# Refining a helical minibinder against an MmcQ/YjbR family DNA-binding protein

The site on this MmcQ/YjbR family DNA-binding protein mixes greasy strands and aromatic loops with several lysines. A binder has to cover the nonpolar surface while leaving the charged and polar groups with a partner or with access to water.

Target sequence: MHETAKRLALELPFVELCWPFGPEFDVFKIGGKIFMLSSELCGVPFINLKSDPQKSLLNQQIYPSIKPGYHMNKKHWISVYPGDEISEALLHDLINDSWNLVIDGLAKRDQKRLRPDSTVNQ

Starting binder sequence: MSEIQREFVAIMRRLAQEKIRLYRRYVAAARRGQGAGEEVRELAEILDDFIEMAEDLDQYDLAREVRRTLRRNR

Modelled complex:
């Protein structure tokens, strides 16, 4: 799960991998903002991702390995744990969603620079 | 919710406090003319990342403390 998520995140344009919190925490940024964190605590690997509130609730109902993160009422982060139901395709969708949500919160100039090909430039 | 994410938050808070303390020590060394200017800059960048993480984890008291620390020492 962790190696797959890392590969999928790094395939996205302009992603930076860094370690501001130490080597145990892989931090993935877009536009200077964190969209994914990957680590292992107490022998349990996990991935934290930004998710929109409605999609977060739906995914938690469908996928046992997806749990709420902090910020259940304002900004929504989800935690993804290993599980047979967590396919590569699902990870790809969750990672892309987080990457896009973070870009959506940036200035419009930065959004255009980070999404040159696939969408409207607004 | 999960016990893992509660532990993650606790670790982030502890690490941020350790970095605050270290930042203040390097600022003091720099003010005494003992170098450390690069370490001050590096730690300020790390503390900026802790601000973002603290806000994302609903730890606004921590984010405020880190911001205050950076402001007082610039």
């Amino acid at each position: 799960m962790h190696e797959t998520a890392k590969r999928l995140a790094l395939e996205l344009p302009f992603v930076e991998l860094c370690w501001p919190f130490g080597p145990e925490f892989d931090v993935f940024k877009i536009g200077g903002k964190i969209f994914m964190l990957s680590s292992e605590l107490c022998g349990v690997p996990f991935i934290n991702l930004k998710s929109d509130p409605q999609k977060s609730l739906l995914n938690q109902q469908i996928y046992p390995s997806i749990k709420p993160g902090y910020h259940m009422n304002k900004k929504h982060w989800i935690s993804v744990y290993p599980g047979d139901e967590i396919s590569e395709a699902l990870l790809h969708d969750l990672i892309n969603d987080s990457w896009n949500l973070v870009i959506d919160g940036l200035a419009k100039r930065d959004q255009k620079r980070l999404r040159p090909d696939s969408t409207v430039n607004q | 919710m999960s016990e893992i994410q509660r532990e993650f938050v606790a670790i982030m808070r502890r690490l941020a406090q350790e970095k605050i303390r270290l930042y203040r020590r390097y600022v003091a060394a720099a003010r005494r003319g003992q170098g450390a200017g690069e370490e001050v800059r590096e730690l300020a960048e790390i503390l900026d990342d802790f601000i973002e993480m603290a806000e994302d984890l609903d730890q606004y008291d921590l984010a405020r403390e880190v911001r205050r620390t950076l402001r007082r020492n610039r």

All structures and changes in binding described here are computed from modelled interfaces, not measured.

In the starting design, helix 1 of the binder lays Ile4, Phe8, Ile11 and Met12 across a patch that includes target Phe25, Leu37, Leu41 and Phe46. Helix 2 covers target Phe21 and offers acidic side chains to nearby lysines. Each step is made from the best design so far, called the current lead, and compared with it.

Step 1. The substitutions S2T, V9I, E42Q and L57I are together predicted to be helpful. At the binder's N-terminus, Thr2 keeps serine's hydrogen bond to target Tyr81 and, with an extra methyl group, now rests against that ring and Lys67. Binder Ile9 and Ile57 meet target Tyr70 as their predecessors did, while position 42 stays out of contact. Binder Gln5 trades a hydrogen bond to target Asn48 for one to the Pro68 backbone, and binder Asp56 gains a salt bridge to target Lys50. No single change can be credited, and all four pass into the new lead.

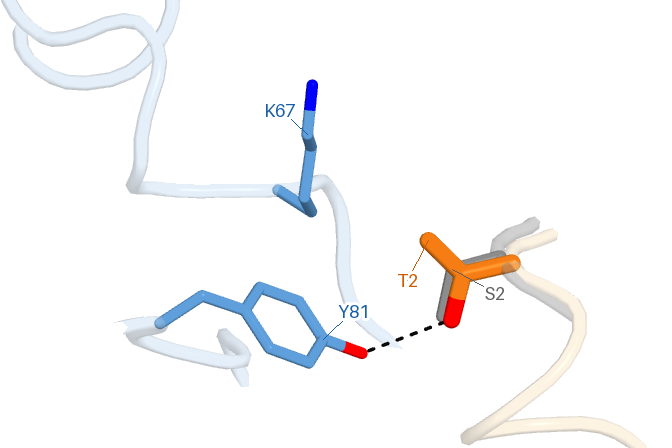
S2T beside target Lys67 and Tyr81, with the old side chain gray, the new one orange and target residues blue. Only one of the repeated predictions is pictured each time, with dashes for its possible hydrogen bonds; the description keeps to bonds found in a majority of the models.

Step 2. Combining I4V, D49S, I51V and M53F is predicted to be very harmful. On binder helix 2, Ser49 offers target Lys29 only a hydrogen bond where aspartate made a salt bridge. Binder Phe53 reaches beyond target Phe21 to Ile34, Leu37 and Trp77, but the extra contact does not rescue the design. Binder Val4 loses target Cys42, and position 51 lies outside the interface.

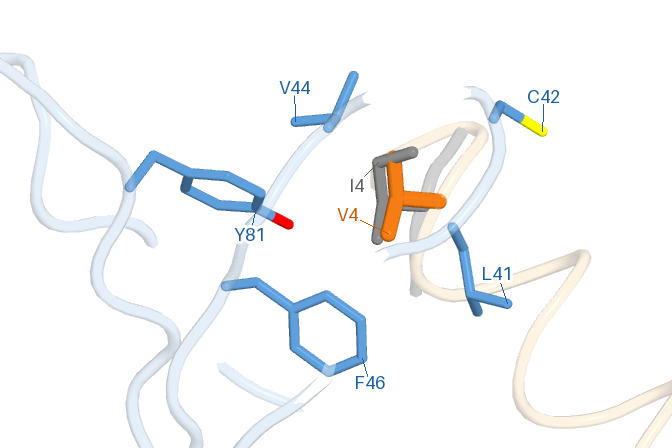
I4V among target Leu41, Cys42, Val44, Phe46 and Tyr81.

Step 3. F8M with D58G is predicted to be harmless but no improvement, so the lead stays. On binder helix 1, Met8 still covers target Phe25, Leu37 and Leu41, though not Phe46 or Tyr70, suggesting that a flexible nonpolar chain can do much of the ring's work. In the binder's loops, Gly58 gives up target His71 and Thr2 releases target Lys67 and Tyr81, with no evident net cost.

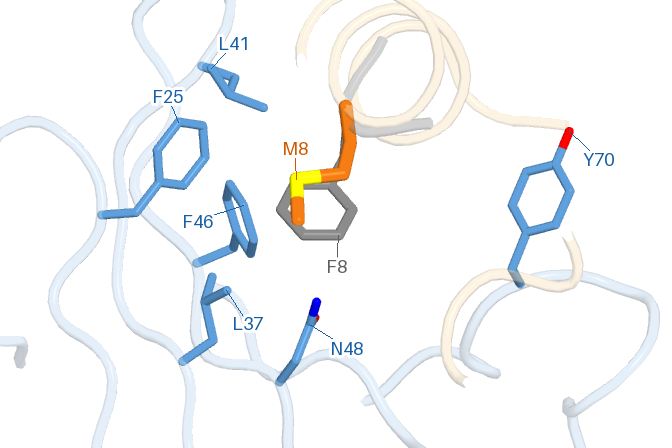
F8M with target Phe25, Leu37, Leu41, Phe46, Asn48 and Tyr70.

Step 4. On their own, D49S and M53F are again predicted to be very harmful, so this pair is enough to reproduce the setback of step 2. The salt bridges to target Lys29 and Lys50 disappear, although binder Asp56 finds target Lys75, and binder Phe53 now touches only target Phe21. The missing charge, the rigid ring or both may be responsible.

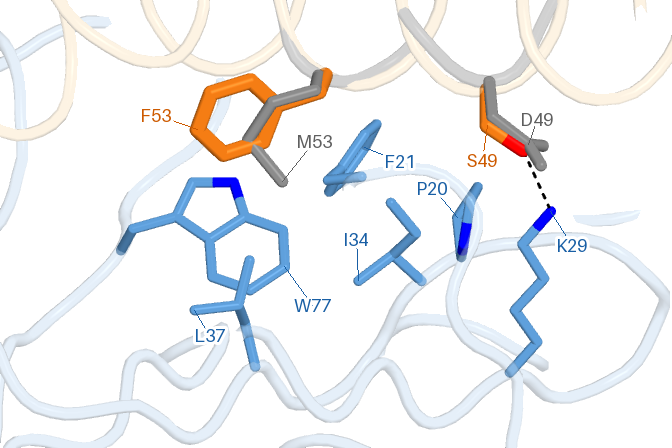
D49S and M53F with target Pro20, Phe21, Lys29, Ile34, Leu37 and Trp77.

Step 5. For M1Y, F8H, F50Y and E52L, the prediction is strongly harmful. Binder His8 hydrogen-bonds to target Tyr70 but leaves Phe46, and its polar ring probably suits this greasy patch poorly. On helix 2, Leu52 cannot make glutamate's hydrogen bond to the backbone of target Ile34. Binder Tyr1 loses methionine's contact with target Tyr70, while binder Tyr50 stays on target Phe21.

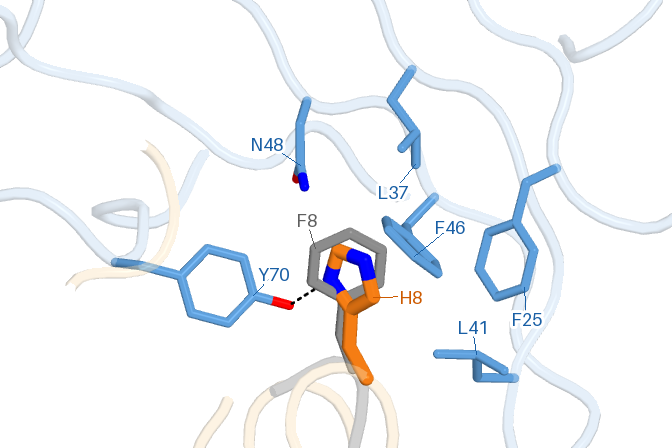
F8H with target Phe25, Leu37, Leu41, Phe46, Asn48 and Tyr70.

Step 6. The set E7S, M12Y, E52P and D56A is predicted to be very harmful. Binder Pro52 loses target Lys33 and Ile34, and may distort helix 2 because proline lacks a backbone NH. Binder Ala56 keeps touching target Trp77 but forfeits aspartate's polar bonds. On helix 1, Tyr12 loses target Phe25 and Ser7 only grazes target Leu41.

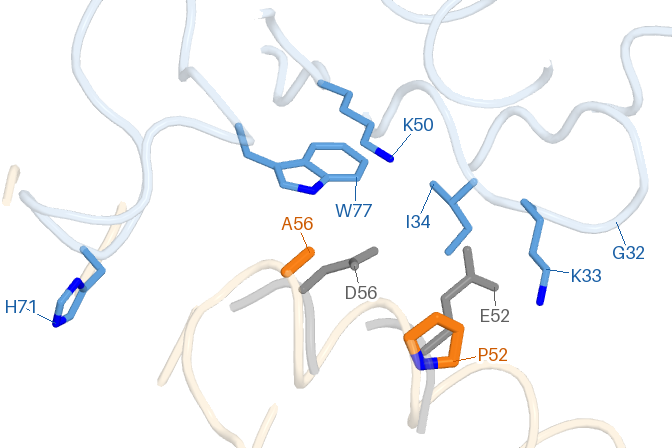
D56A and E52P near target Lys33, Ile34, Lys50, His71 and Trp77.

Step 7. Pairing F8L with M12F has a large harmful effect in the prediction. The smaller binder Leu8 retains only target Phe25 and Leu41. Binder Met12 spanned target Phe21 and Phe25, whereas phenylalanine reaches Phe21 alone. Both substitutions keep helix 1 nonpolar, so shape seems to matter as well as greasiness.

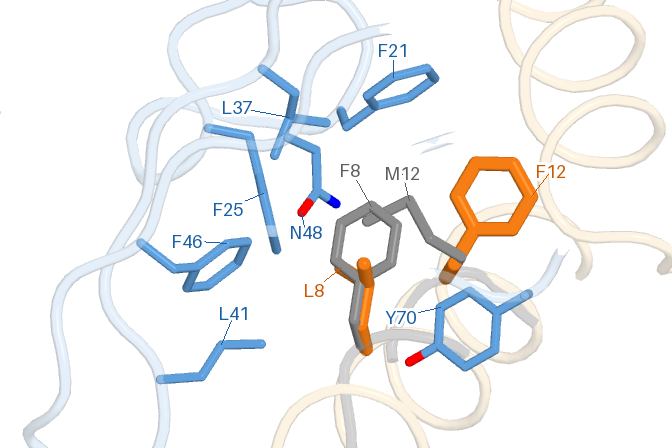
F8L and M12F facing target Phe21, Phe25, Leu37, Leu41 and Phe46.

Step 8. Q5Y, E52I, I57W and D58H are predicted to be severely harmful as a group. On binder helix 1, Tyr5 drops glutamine's hydrogen bonds to target Ser79 and the Pro68 backbone, while on helix 2, Ile52 drops the bond to target Ile34. Binder Trp57 and His58 spread more widely around the target's Tyr70 loop, but this added surface apparently cannot make up for the lost polar anchors.

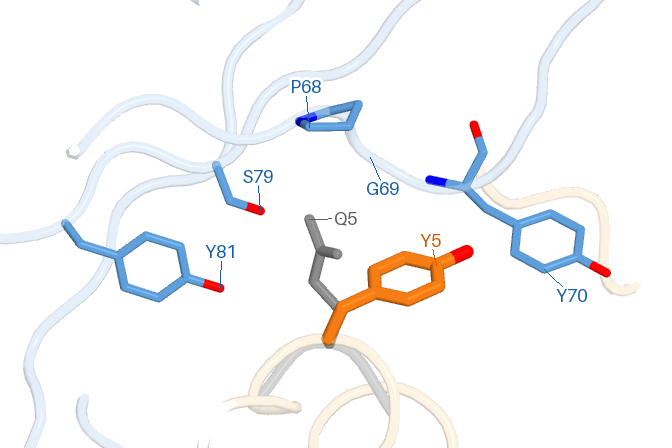
Q5Y beside target Pro68, Gly69, Tyr70, Ser79 and Tyr81.

Step 9. M12D plus Y60S is predicted to be very harmful. The variant cannot be placed reliably on the target, so its contacts are unknown. In the lead, binder Met12 lies against target Phe21 and Phe25, whereas Tyr60 on binder helix 3 merely brushes target His71. Putting a carboxylate against those phenylalanines is the likelier cause.

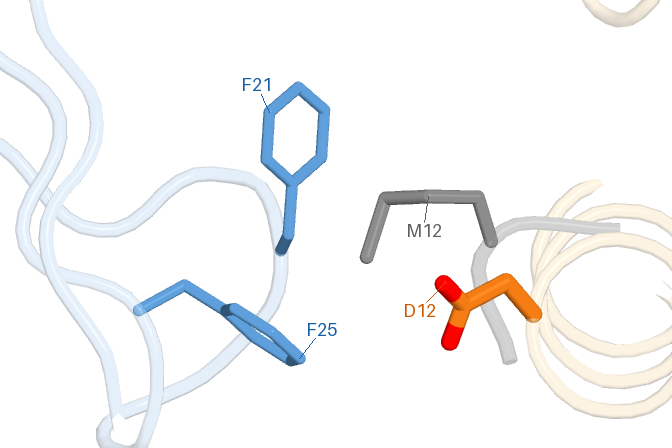
M12D with target Phe21 and Phe25, the variant overlaid on the earlier design's pose.

Step 10. A strongly harmful result is predicted for Q5Y with I57L. Both binder positions still touch target Tyr70, but the hydrogen bonds from position 5 to target Pro68 and Ser79 vanish, as in step 8. This points to glutamine's value, although returning to leucine may contribute.

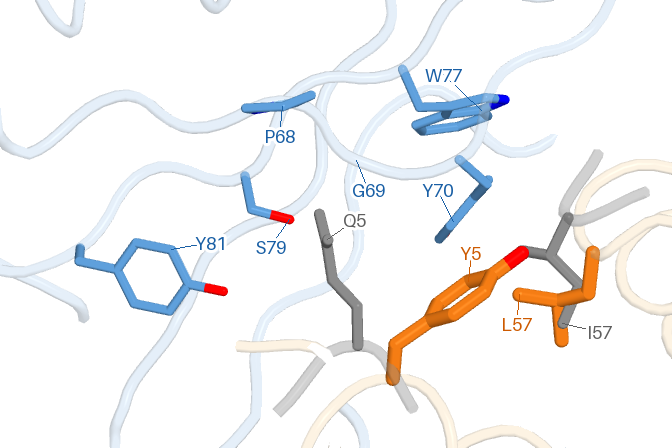
Q5Y and I57L with target Pro68, Tyr70, Trp77, Ser79 and Tyr81.

Step 11. Introducing I9F, I57K, D58R and Y60S is predicted to be very harmful. None of the new binder side chains holds a lasting contact, so the packing of these positions against target Tyr70 and His71 is gone. The added positive charges may also be unwelcome near a lysine-rich surface.

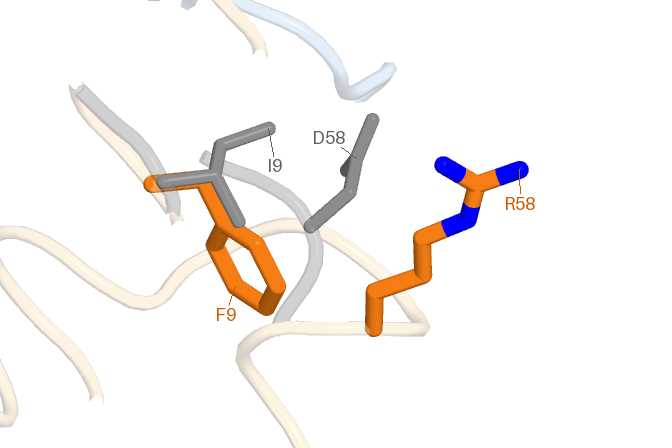
D58R and I9F, with the previous binder overlaid on the new pose.

Step 12. I4V and D56V together are predicted to be helpful, and both enter the current lead. Binder Val4 keeps target Val44, Phe46 and Tyr81 while releasing Leu41 and Cys42. On helix 2, Val56 gives up the salt bridge to target Lys50 and a backbone hydrogen bond to Trp77, but still lies against that tryptophan, which may prefer a nonpolar neighbour. Binder Met53 gains target Ile34, binder Glu55 pairs with target Lys75, and binder Asp58 reaches target Tyr70. The share of each substitution is unknown.

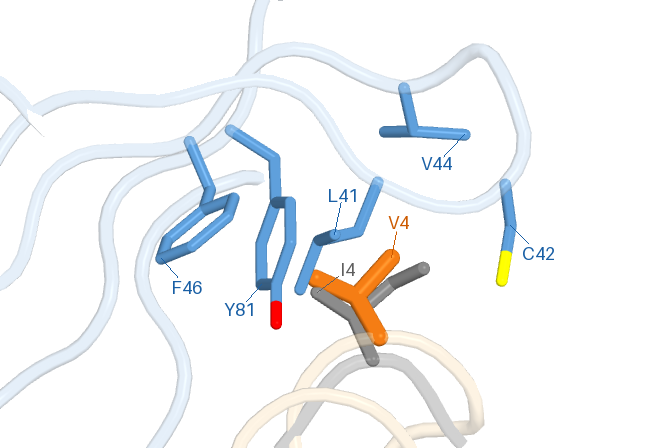
I4V with target Leu41, Cys42, Val44, Phe46 and Tyr81.

Step 13. Against this lead, F50M with I57L is predicted to be harmful. These helix 2 residues keep their respective target partners, Phe21 and Tyr70, so their own contacts do not explain the result. Binder Met12 loses target Phe25 and binder Asp58 loses target Tyr70, perhaps reflecting a shift in seating.

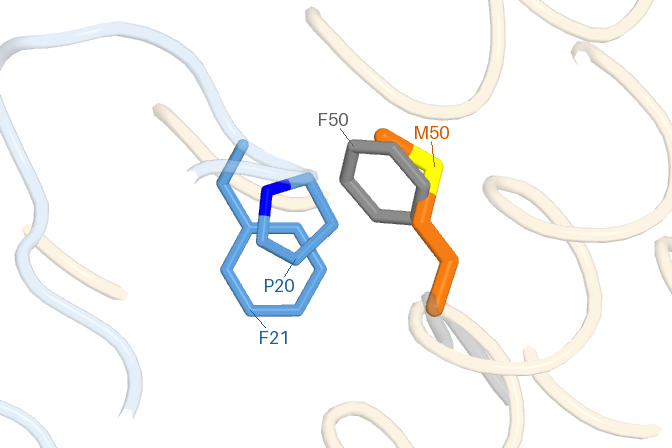
F50M next to target Pro20 and Phe21.

Step 14. I9V, I46M, F50W and E52I make a combination predicted to be very harmful. Binder positions 9, 46 and 50 keep their previous contacts. Binder Ile52 touches target Ile34 but loses the backbone hydrogen bond and the contact with Lys33, and binder Met53 slips off target Ile34. Removing Glu52 is again a plausible cause, though tryptophan's bulk could add to it.

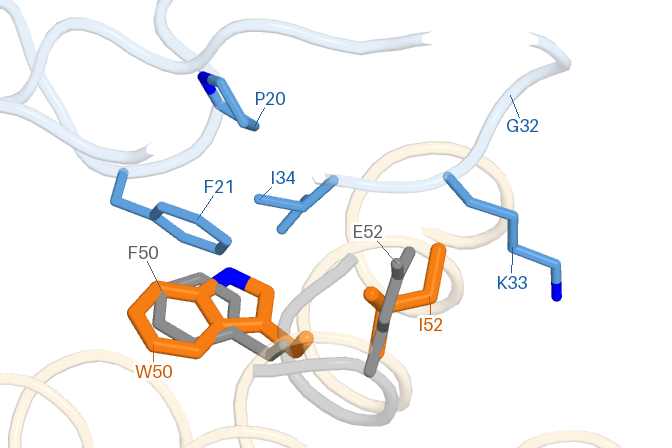
E52I and F50W with target Pro20, Phe21, Gly32, Lys33 and Ile34.

Step 15. The predicted effect of F8L, M12F, E39R and D58G is harmful. Binder Leu8 this time keeps the ring's partners, but binder Phe12 misses target Phe25, as in step 7, which suggests methionine fits better there. Binder Gly58 only skims target Tyr70 and His71, and Arg39 on helix 2 has no steady partner.

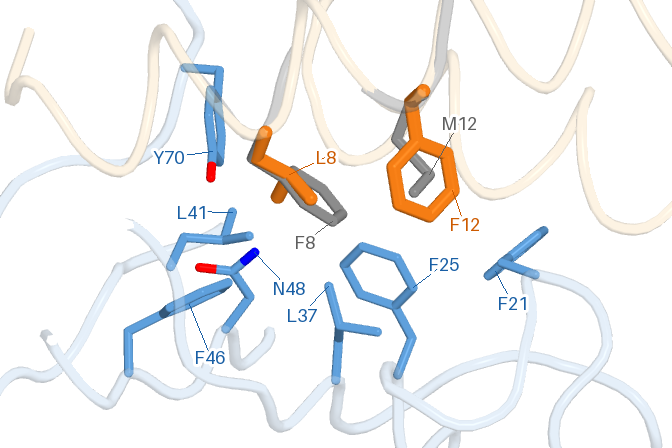
F8L and M12F with target Phe21, Phe25, Leu37, Leu41 and Phe46.

Step 16. E7M together with F50D is predicted to be harmful. On binder helix 1, Met7 adds target Leu41 to its contact with Cys42. Binder Asp50, however, hardly reaches target Phe21, and binder Met53 loses target Ile34. Replacing an aromatic contact with a short, charged side chain probably outweighs the new packing.

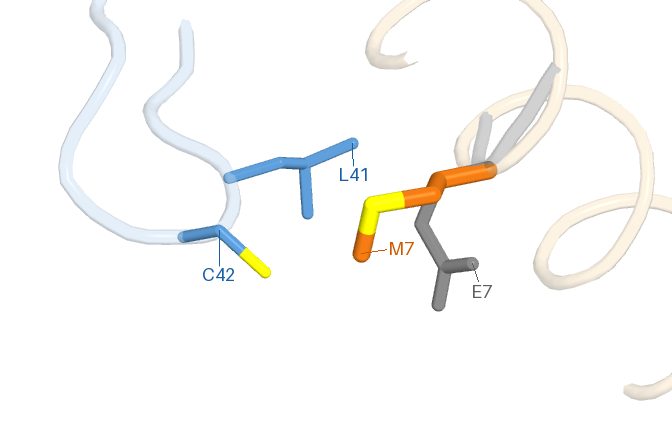
E7M beside target Leu41 and Cys42.

The best design is the lead from step 12. It carries S2T, I4V, V9I, E42Q, D56V and L57I, has a confidently modelled interface, and is predicted to bind far better than the starting design.

Final binder sequence: MTEVQREFIAIMRRLAQEKIRLYRRYVAAARRGQGAGEEVRQLAEILDDFIEMAEVIDQYDLAREVRRTLRRNR

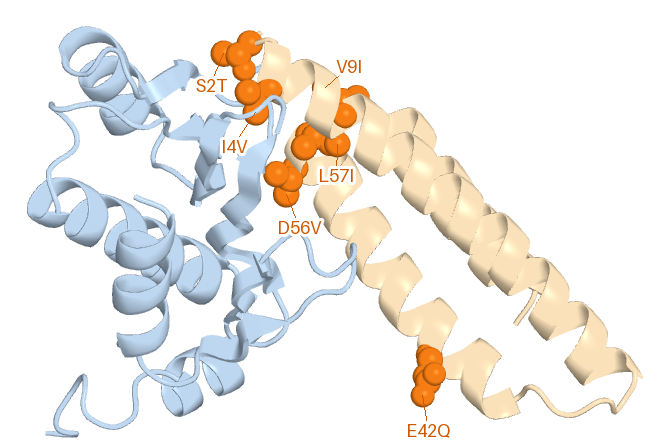
The whole final complex, with the target pale blue, the binder pale orange and side chains that differ from the start as orange spheres.

For this target, the predictions favor a closely fitted nonpolar core, although the grouped substitutions make each position's role an inference. On binder helix 1, that means valine at 4, phenylalanine or perhaps methionine at 8 over the target's strands, and methionine at 12 spanning target Phe21 and Phe25. On helix 2, it means Phe50 and Met53 against target Phe21, and a small nonpolar residue at 56 against target Trp77. Isoleucines at binder positions 9 and 57 suit target Tyr70.

Around that core, the predictions favor keeping the polar anchors: binder Gln5 to target Pro68 and Ser79, binder Asp49 to target Lys29, and binder Glu52 to the backbone of target Ile34. They disfavor designs that remove those anchors, put polar or charged groups at binder positions 8, 12 or 50, swap the core methionines for rings, or place proline within helix 2.